# Fitting a nanobody to the helices of ribosomal protein bS20

How does a binder grip a surface where nonpolar side chains sit among lysines and arginines? Covering hydrocarbon is generally favorable, but stripping water from a charged group is costly. This is the problem posed by a helical face of bS20, a protein of the bacterial small ribosomal subunit. Every structure and binding effect described here is computed, and none is measured.

Target sequence: MAHHKSAIKRIRTEQKARSRNRYYKRRVKEAIKSVLSSQNKEEALENFKRTVSLLDKLVNKRIFHRNKAANRKAKLARYINSLEQ

Starting nanobody (VHH) sequence: QLQLVESGGGLVQAGGSLRLSCTASGRYYAIGWFRQGPGKEREFVASIDSLFDFTYYADSVKGRFTISRDNAKNTLYLQMNSLKSEDTAVYYCAKATEPRYVWRFPGGEGIDVWGKGTRVTVSS

The two are predicted to dock like this:
């Protein structure tokens, strides 16, 4: 059977990971929201570039799933392409 | 053809709760609630976007009202808690079908479908 100390360490590691994941999920939400709340297409594109950079970084760190990031990018790109100048 | 049907209005005591429903057909980029109190102009209450389901609230209702959707039933909800007499109004469901108006929806821009409204009266 697993040692008692091994189980406690695993619980603490999982709690820290959950907190980190909540933080990054909030940052992704705020980044996407900045694109949706942009006043014009130029601002939306600037915010989109920052959002893509964040998503790519989090995918590389394995904090965010690659397919989910791609879905987010595609939805934002379609939204931006529907905007007028 | 494209219709918004509100329900759930009524008389409630201050401090009470009500849940409004809006059955929505057709596509939209933003959908939400506006209200018009006696002698007042129509004002924004809450909305949700169809892309990411982000919610937006007027400051006067933050923390008390919650907007949500049931996509399977094509139904928008507004849960209203801790009701006050100033919440007395006709509540209208509204949607915008053009993407450029998602950001402008709280200002009432680009809304192309309005419901008939449901009356909420909050008694003291």
């Amino acid at each position: 059977m697993a040692h008692h100390k091994s189980a406690i360490k695993r619980i603490r590691t999982e709690q820290k990971a959950r907190s980190r994941n909540r933080y990054y999920k909030r940052r992704v939400k705020e980044a996407i929201k900045s694109v949706l709340s942009s006043q014009n297409k130029e601002e939306a594109l600037e915010n989109f570039k920052r959002t893509v950079s964040l998503l790519d970084k989090l995918v590389n760190k394995r904090i965010f799933h690659r397919n989910k990031a791609a879905n987010r990018k595609a939805k934002l790109a379609r939204y931006i392409n529907s905007l007028e100048q | 053809q494209l219709q918004l049907v509100e329900s759930g209005g009524g008389l409630v005591q201050a401090g009470g709760s009500l849940r409004l429903s809006c059955t929505a057909s057709g596509r939209y980029y933003a959908i939400g609630w506006f209200r018009q109190g006696p002698g007042k102009e129509r004002e924004f209450v809450a909305s949700i976007d169809s892309l990411f389901d982000f919610t937006y609230y007027a400051d006067s209702v933050k923390g008390r009202f919650t907007i949500s959707r049931d996509n399977a039933k094509n139904t928008l909800y507004l849960q209203m808690n801790s009701l006050k007499s100033e919440d007395t109004a006709v509540y209208y469901c509204a949607k915008a079908t053009e993407p450029r108006y998602v950001w402008r929806f709280p200002g009432g821009e680009g809304i192309d479908v309005w419901g008939k409204g449901t009356r909420v009266t909050v008694s003291s």

Numbering runs sequentially along each chain, with no antibody scheme, and all mutations are in the binder.

At the start, binder Phe52 lies against target Ile32, Leu36, Arg72, Lys75 and Leu76, while binder Phe54 covers target Lys29, Ile32, Lys33 and Leu36. Binder Leu51 makes a backbone hydrogen bond to target Lys75 and rests on target Tyr79. Binder Tyr56 meets target Lys33, binder Pro99 meets target Ser82, and binder Trp103 leans on target Ser37 and Gln39.

## Round 1: Ala30Leu/Arg100Ala/Trp103Ile

Ala30Leu/Arg100Ala/Trp103Ile ranks about level with the starting design, which remains the current lead. Position 30 makes no lasting contact either way. Ala100 trades arginine's faint touch on target Leu83 for a backbone hydrogen bond to target Tyr79. The smaller Ile103 only grazes target Ser37, and binder Phe54 loses target Leu36, so gains and losses may cancel.

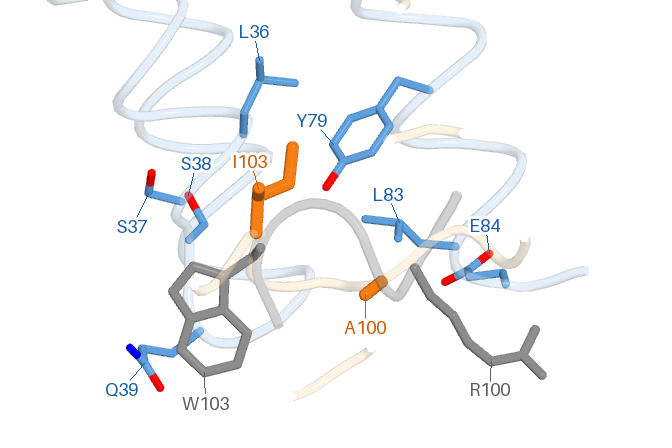
Trp103Ile and Arg100Ala, with old side chains in gray, new ones in orange, and target residues including Ser37, Gln39 and Tyr79 in blue. Here and below, any dashes link polar atoms that lie close in one sampled model; the description keeps to bonds found in a majority of the models.

## Round 2: Phe52Glu

Phe52Glu is predicted to bind far more weakly. The model cannot place this variant reliably, so only the old contacts offer an explanation. Although target Arg72 and Lys75 might welcome an acid, replacing the ring probably strands a charge beside target Ile32, Leu36 and Leu76.

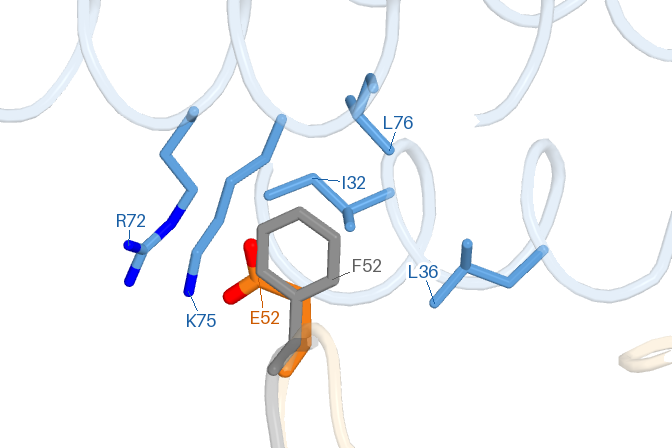
Phe52Glu with target Ile32, Leu36, Arg72, Lys75 and Leu76.

## Round 3: Phe54Thr/Pro99Glu/Arg100Trp

Phe54Thr/Pro99Glu/Arg100Trp ranks far worse, and its bound geometry is uncertain. Threonine seems too short to span target Lys29, Ile32, Lys33 and Leu36 as phenylalanine does. The new acid and bulky ring near target Ser82 and Leu83 could also contribute.

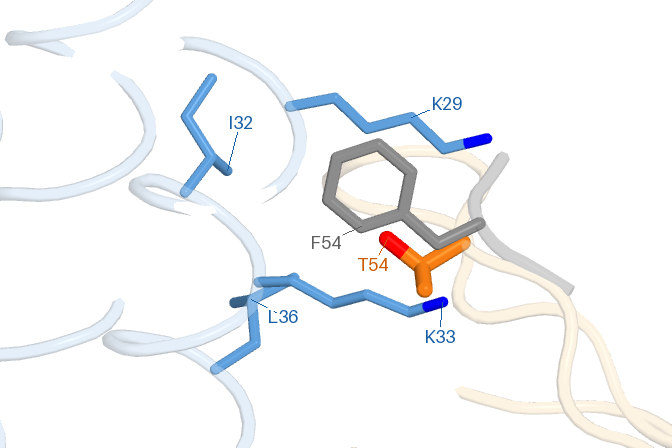
Phe54Thr, overlaid on the current lead's pose, with target Lys29, Ile32, Lys33 and Leu36.

## Round 4: Asp49Thr/Pro99Leu/Arg100Leu

By the model, Asp49Thr/Pro99Leu/Arg100Leu is much less likely to bind. No dependable complex emerges. Of the original residues, only Pro99 sits firmly on the target, at Ser82, so the old contacts do little to explain so large a drop.

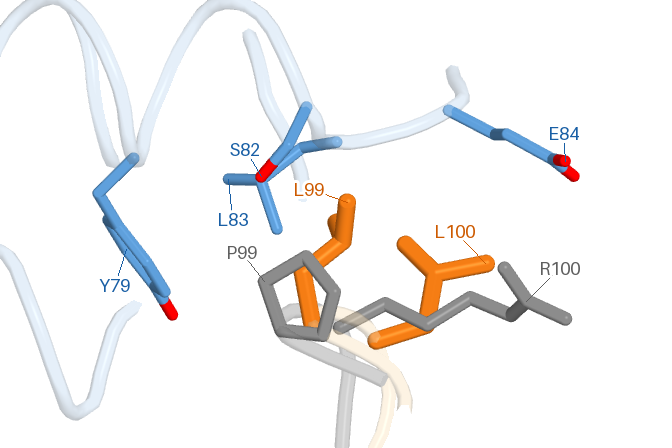
Pro99Leu and Arg100Leu, overlaid on the current lead's pose, with target Tyr79, Ser82 and Leu83.

## Round 5: Phe54Asn/Pro99Met/Trp103Pro

Phe54Asn/Pro99Met/Trp103Pro ranks worse, with its new contacts unresolved. It removes the aromatic ring over target Ile32 and Leu36 as well as the one against target Ser37 and Gln39. Lost nonpolar surface is a plausible cause, though no mutation can be judged separately.

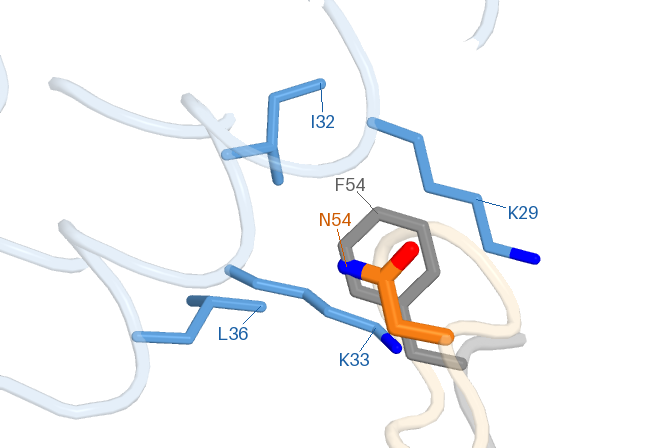
Phe54Asn with target Lys29, Ile32, Lys33 and Leu36.

## Round 6: Phe52Leu/Tyr56Phe/Trp103Tyr

Weaker binding is predicted for Phe52Leu/Tyr56Phe/Trp103Tyr. Each mutation is conservative, yet each trims an interface side chain, and the binder's placement becomes doubtful. Leucine may fill the space between target Ile32 and Leu76 less fully than a flat ring, but the other changes could matter too.

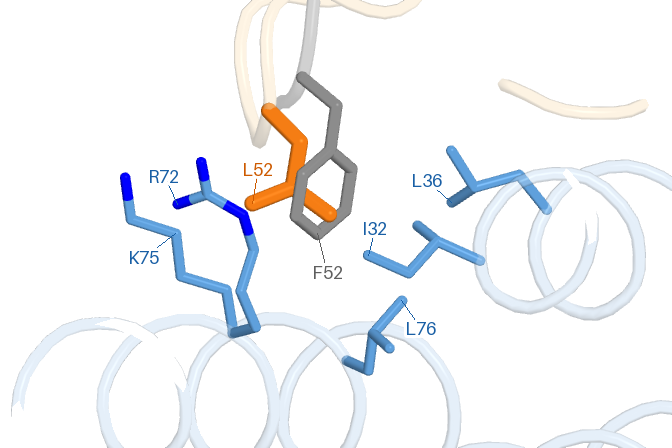
Phe52Leu with target Ile32, Leu36, Arg72, Lys75 and Leu76.

## Round 7: Phe52Arg/Phe54Tyr/Thr55Glu

Phe52Arg/Phe54Tyr/Thr55Glu ranks far worse and gives no trustworthy arrangement. In the old geometry, Arg52 would bring positive charge into a nonpolar patch bordered by target Arg72 and Lys75. That looks costly, although the hydroxyl at 54 and the acid at 55 arrive with it.

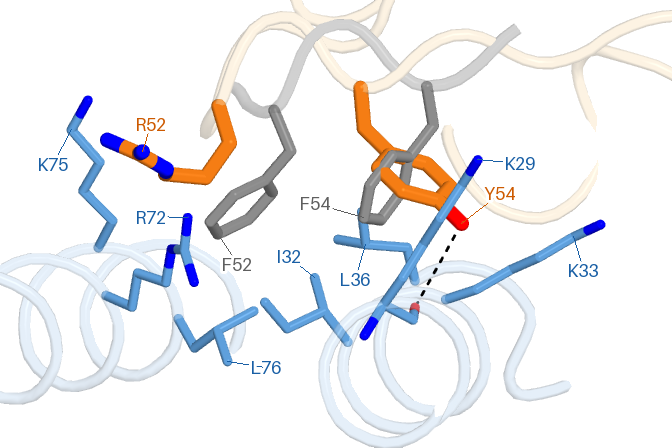
Phe54Tyr and Phe52Arg with target residues including Ile32, Leu36, Arg72 and Lys75.

## Round 8: Thr55Ser

Thr55Ser leaves the ranking essentially unchanged and is not kept. Threonine has no stable contact here, whereas serine makes a backbone hydrogen bond to target Lys33. Binder Phe54 meanwhile slips off target Leu36, a reminder that a new hydrogen bond need not mean a net gain.

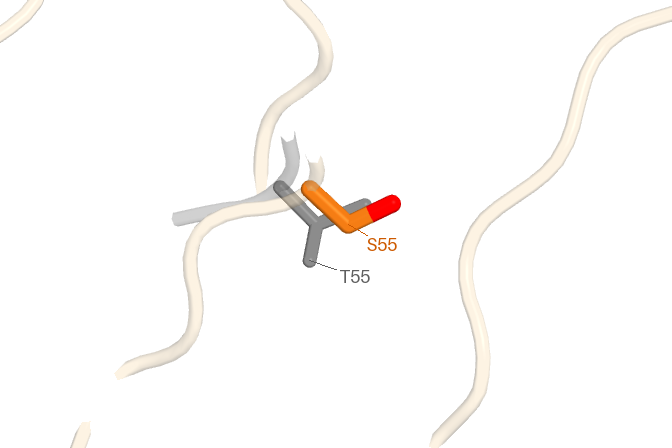
Thr55Ser, with no target residue near enough to be drawn.

## Round 9: Asp49Asn/Val102Ile/Trp103Ile

Asp49Asn/Val102Ile/Trp103Ile is less likely to bind, by the model, and its docking is uncertain. Binder Asp49 and Val102 originally just brush target Leu36 and Tyr79, respectively. Round 1 tolerates Ile103 in other company, which casts some suspicion on the other mutations without settling the matter.

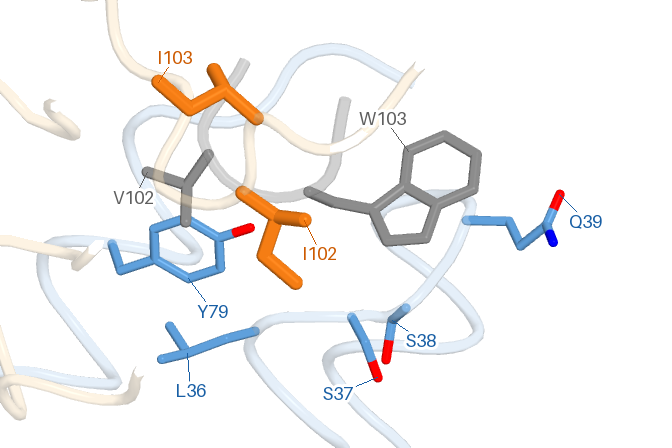
Trp103Ile and Val102Ile, overlaid on the current lead's pose, with target Leu36, Ser37, Gln39 and Tyr79.

## Round 10: Phe52Ile/Pro99Val/Arg100Asp

Phe52Ile/Pro99Val/Arg100Asp ranks much worse, with no reliable structure to inspect. Branched isoleucine may fit poorly where the ring lies between the target helices. Replacing the rigid proline and reversing its neighbor's charge could also disturb the binder loop beside target Ser82.

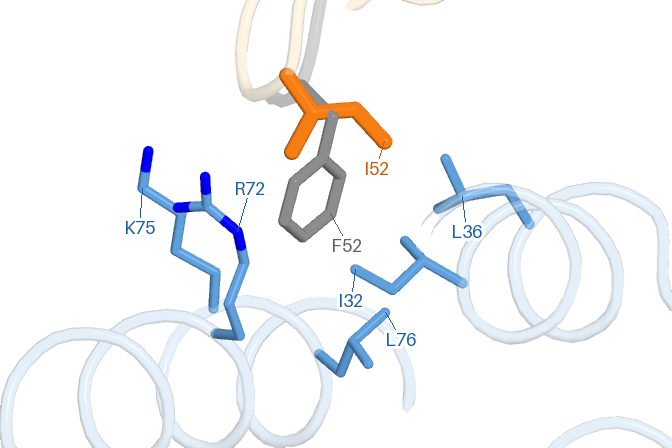
Phe52Ile, overlaid on the current lead's pose, with target Ile32, Leu36 and Leu76.

## Round 11: Asp49Lys

Asp49Lys is predicted to bind more weakly, and its position on the target is unclear. Aspartate only skims target Leu36, which hardly explains the loss. Its negative charge may suit this basic target or support the binder's own loop, and either idea fits the threonine and asparagine variants too.

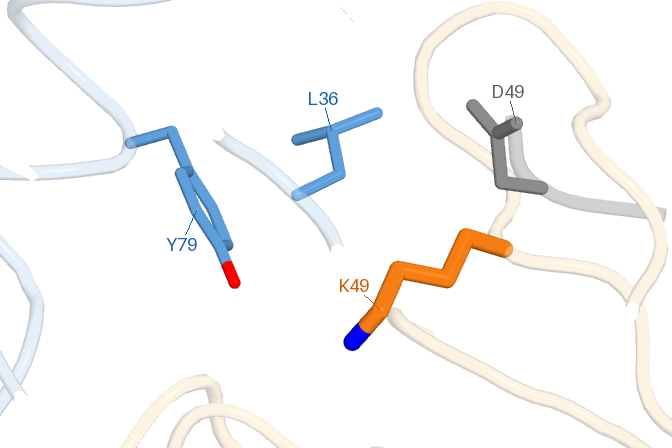
Asp49Lys with target Leu36 and Tyr79.

## Round 12: Arg100Ala/Trp103Ile/Pro106Gln

Arg100Ala/Trp103Ile/Pro106Gln ranks better and replaces the starting design as the current lead. Ala100 again makes a backbone hydrogen bond to target Tyr79, while Ile103 lightly touches the stretch that tryptophan covered. Binder Thr55 gains a backbone hydrogen bond to target Lys33. Binder Tyr101 settles against target Gln39 and hydrogen-bonds to the backbone of target Glu84.

This variant differs from round 1 only in keeping Ala30 and carrying Gln106. Neither position holds a steady target contact, so the effect is presumably indirect, perhaps through loop shape.

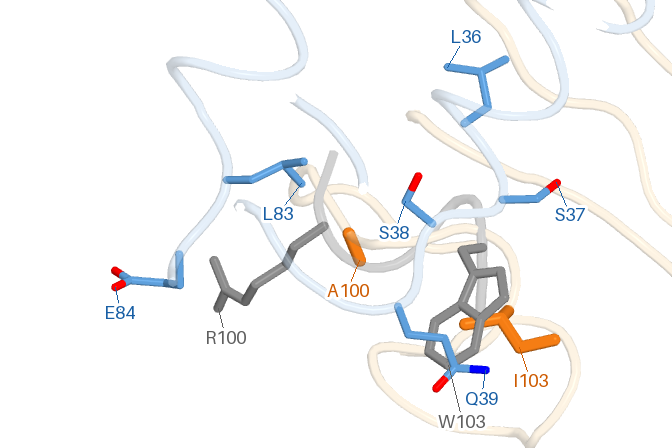
Trp103Ile and Arg100Ala with target residues including Ser37, Gln39, Leu83 and Glu84.

## Round 13: Ala100Arg

Ala100Arg is predicted to bind more tightly and is carried forward. The restored arginine lies against target Ser82, and the backbone hydrogen bond moves there from target Tyr79. Binder Ile103 now reaches target Leu36. These gains apparently outweigh the lost contacts of binder Thr55 and Tyr56 with target Lys33, and of binder Tyr101 with target Gln39. Arginine's long chain offers packing surface that alanine lacks.

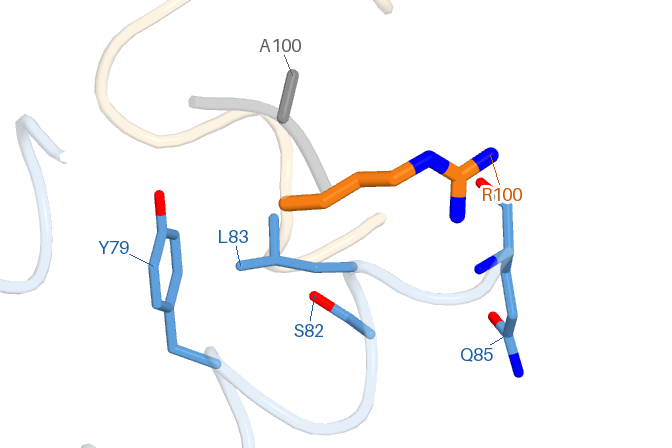
Ala100Arg with target Tyr79, Ser82, Leu83 and Gln85.

## Round 14: Leu51His

Leu51His ranks far worse and is dropped. In the current lead, leucine rests on target Lys75 and makes a backbone hydrogen bond to it. Histidine gives up both for contact with target Tyr79. Round 13's new hydrogen bond and its contact with target Leu36 also vanish, although binder Tyr56 and Tyr101 regain their packing. A polar, rigid ring may shift the backbone enough to unsettle distant contacts.

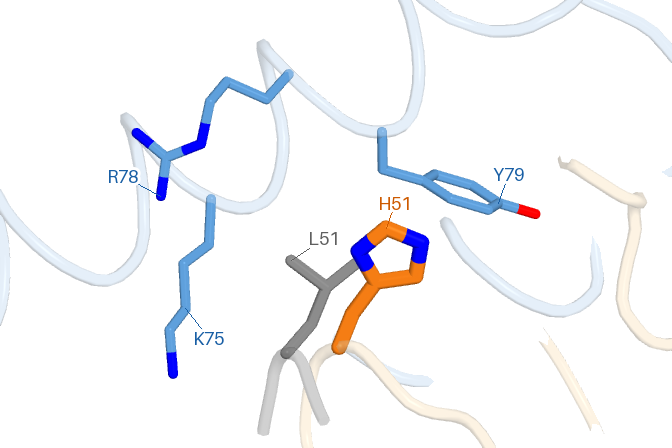
Leu51His with target Lys75, Arg78 and Tyr79.

## Round 15: Pro99Met/Val102Ile/Ile103Trp

By the model, Pro99Met/Val102Ile/Ile103Trp is more likely to bind, and it becomes the current lead. Where proline meets only target Ser82, flexible methionine extends across target Arg78 and Tyr79 as well. Trp103 spreads beyond target Leu36 to Lys33 and Ser37, while position 102 still just grazes that leucine.

Binder Tyr29 gains a hydrogen bond to target Arg78 and binder Tyr56 returns to target Lys33, though binder Arg100 loses its backbone hydrogen bond. Broader coverage of both helices probably helps, but this round alone cannot divide the credit.

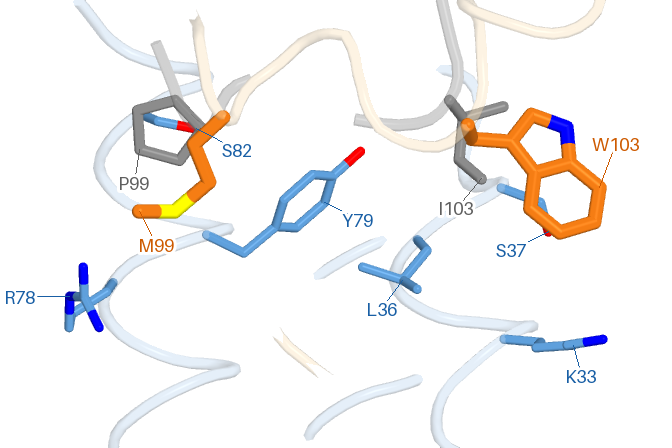
Pro99Met and Ile103Trp with target Lys33, Leu36, Ser37, Arg78, Tyr79 and Ser82.

## Round 16: Met99Pro

Met99Pro is predicted to bind much more weakly, so methionine stays. Proline keeps target Ser82 but loses Arg78 and Tyr79, and binder Tyr29 forfeits its hydrogen bond. Binder Leu51 shifts its packing from target Lys75 to Tyr79, and binder Trp103 swaps target Lys33 for Gln39. This reversal isolates Met99 as important in this background, probably through its reach or its freer backbone. It is not sufficient everywhere, since round 5 also carries it.

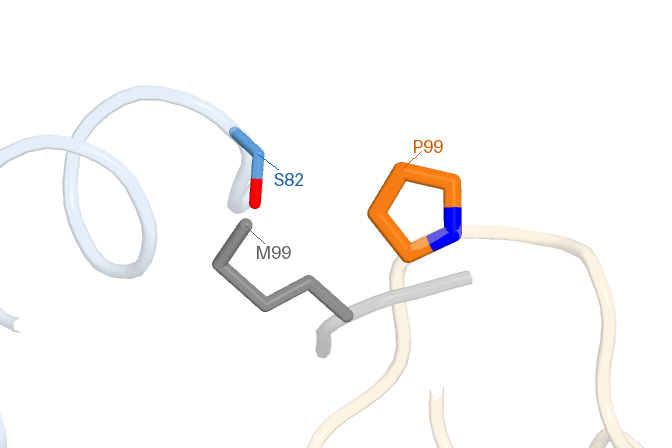
Met99Pro with target Ser82, the old binder overlaid on the new pose.

## Round 17: Leu51Ser/Phe52Ile/Arg100Val

Leu51Ser/Phe52Ile/Arg100Val ranks far below the current lead and cannot be positioned with confidence. Every mutation shortens a contacting side chain, which likely thins the cover over target Lys75, its nonpolar surroundings and Ser82.

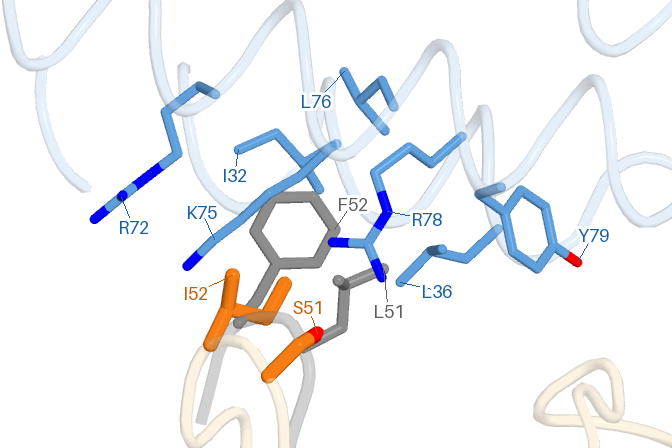
Phe52Ile and Leu51Ser, overlaid on the current lead's pose, with target Ile32, Leu36, Lys75 and Tyr79.

## Round 18: Leu51Asp/Phe52Val/Arg100Met

Much weaker binding is predicted for Leu51Asp/Phe52Val/Arg100Met, whose interface remains undefined. Aspartate could in principle pair with target Lys75, but it sacrifices leucine's hydrocarbon contact, while valine leaves much of the ring's space unfilled. Their effects cannot be separated from that of Met100.

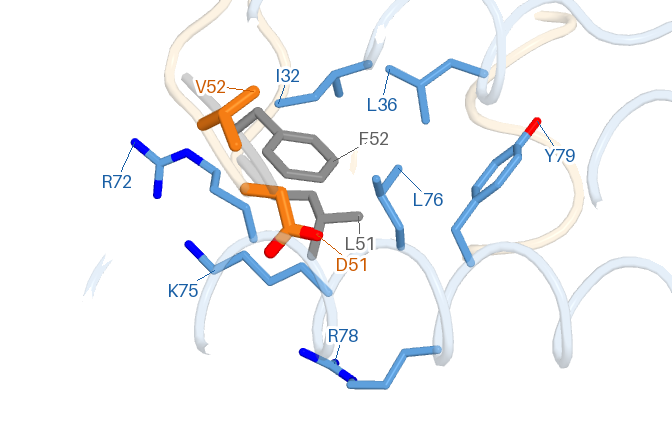
Phe52Val and Leu51Asp, overlaid on the current lead's pose, with target Ile32, Leu36, Lys75 and Arg78.

## The resulting design

The round 15 design is the best overall and ranks far better than the start. Its net mutations are Pro99Met/Val102Ile/Pro106Gln, and its interface is predicted with confidence.

Final sequence: QLQLVESGGGLVQAGGSLRLSCTASGRYYAIGWFRQGPGKEREFVASIDSLFDFTYYADSVKGRFTISRDNAKNTLYLQMNSLKSEDTAVYYCAKATEMRYIWRFQGGEGIDVWGKGTRVTVSS

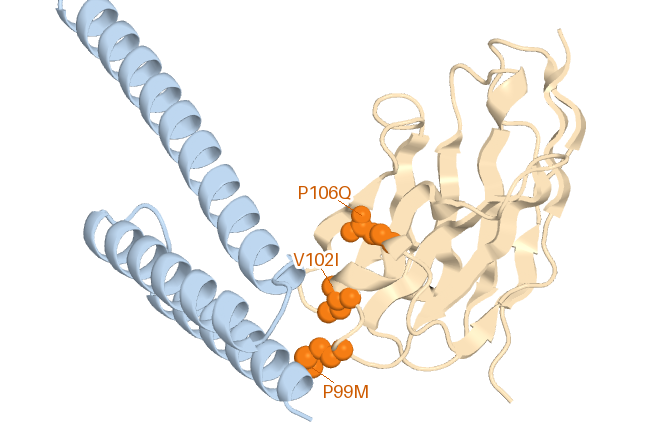
The final complex, with the target in pale blue, the binder in pale orange and side chains that differ from the start as orange spheres.

## What this target wants from a binder

The predictions favor large nonpolar side chains laid across both helices. Binder Phe52 is central, against target Ile32, Leu36 and Leu76, and every variant replacing it ranks worse, though only glutamate is tested alone. Binder Phe54 also appears preferred, on evidence from combined mutations. At binder position 51, leucine beside target Lys75 is strongly favored over histidine.

In the binder's long loop, the predictions favor a flexible methionine at 99 that reaches target Arg78 and Tyr79, and arginine over alanine at 100. Tryptophan at 103 gives broad contact around target Leu36, but its contribution is never isolated, nor are those of binder Ile102 and Gln106.

The predictions argue against charged or smaller residues at binder position 52, small polar ones at 54, and replacing binder Asp49. Acids added to match the target's positive charge appear only in variants that rank worse. In the best model, the target's lysines and arginines serve largely as surfaces to lie against, with hydrogen bonds to Lys75 and Arg78 supplementing that fit.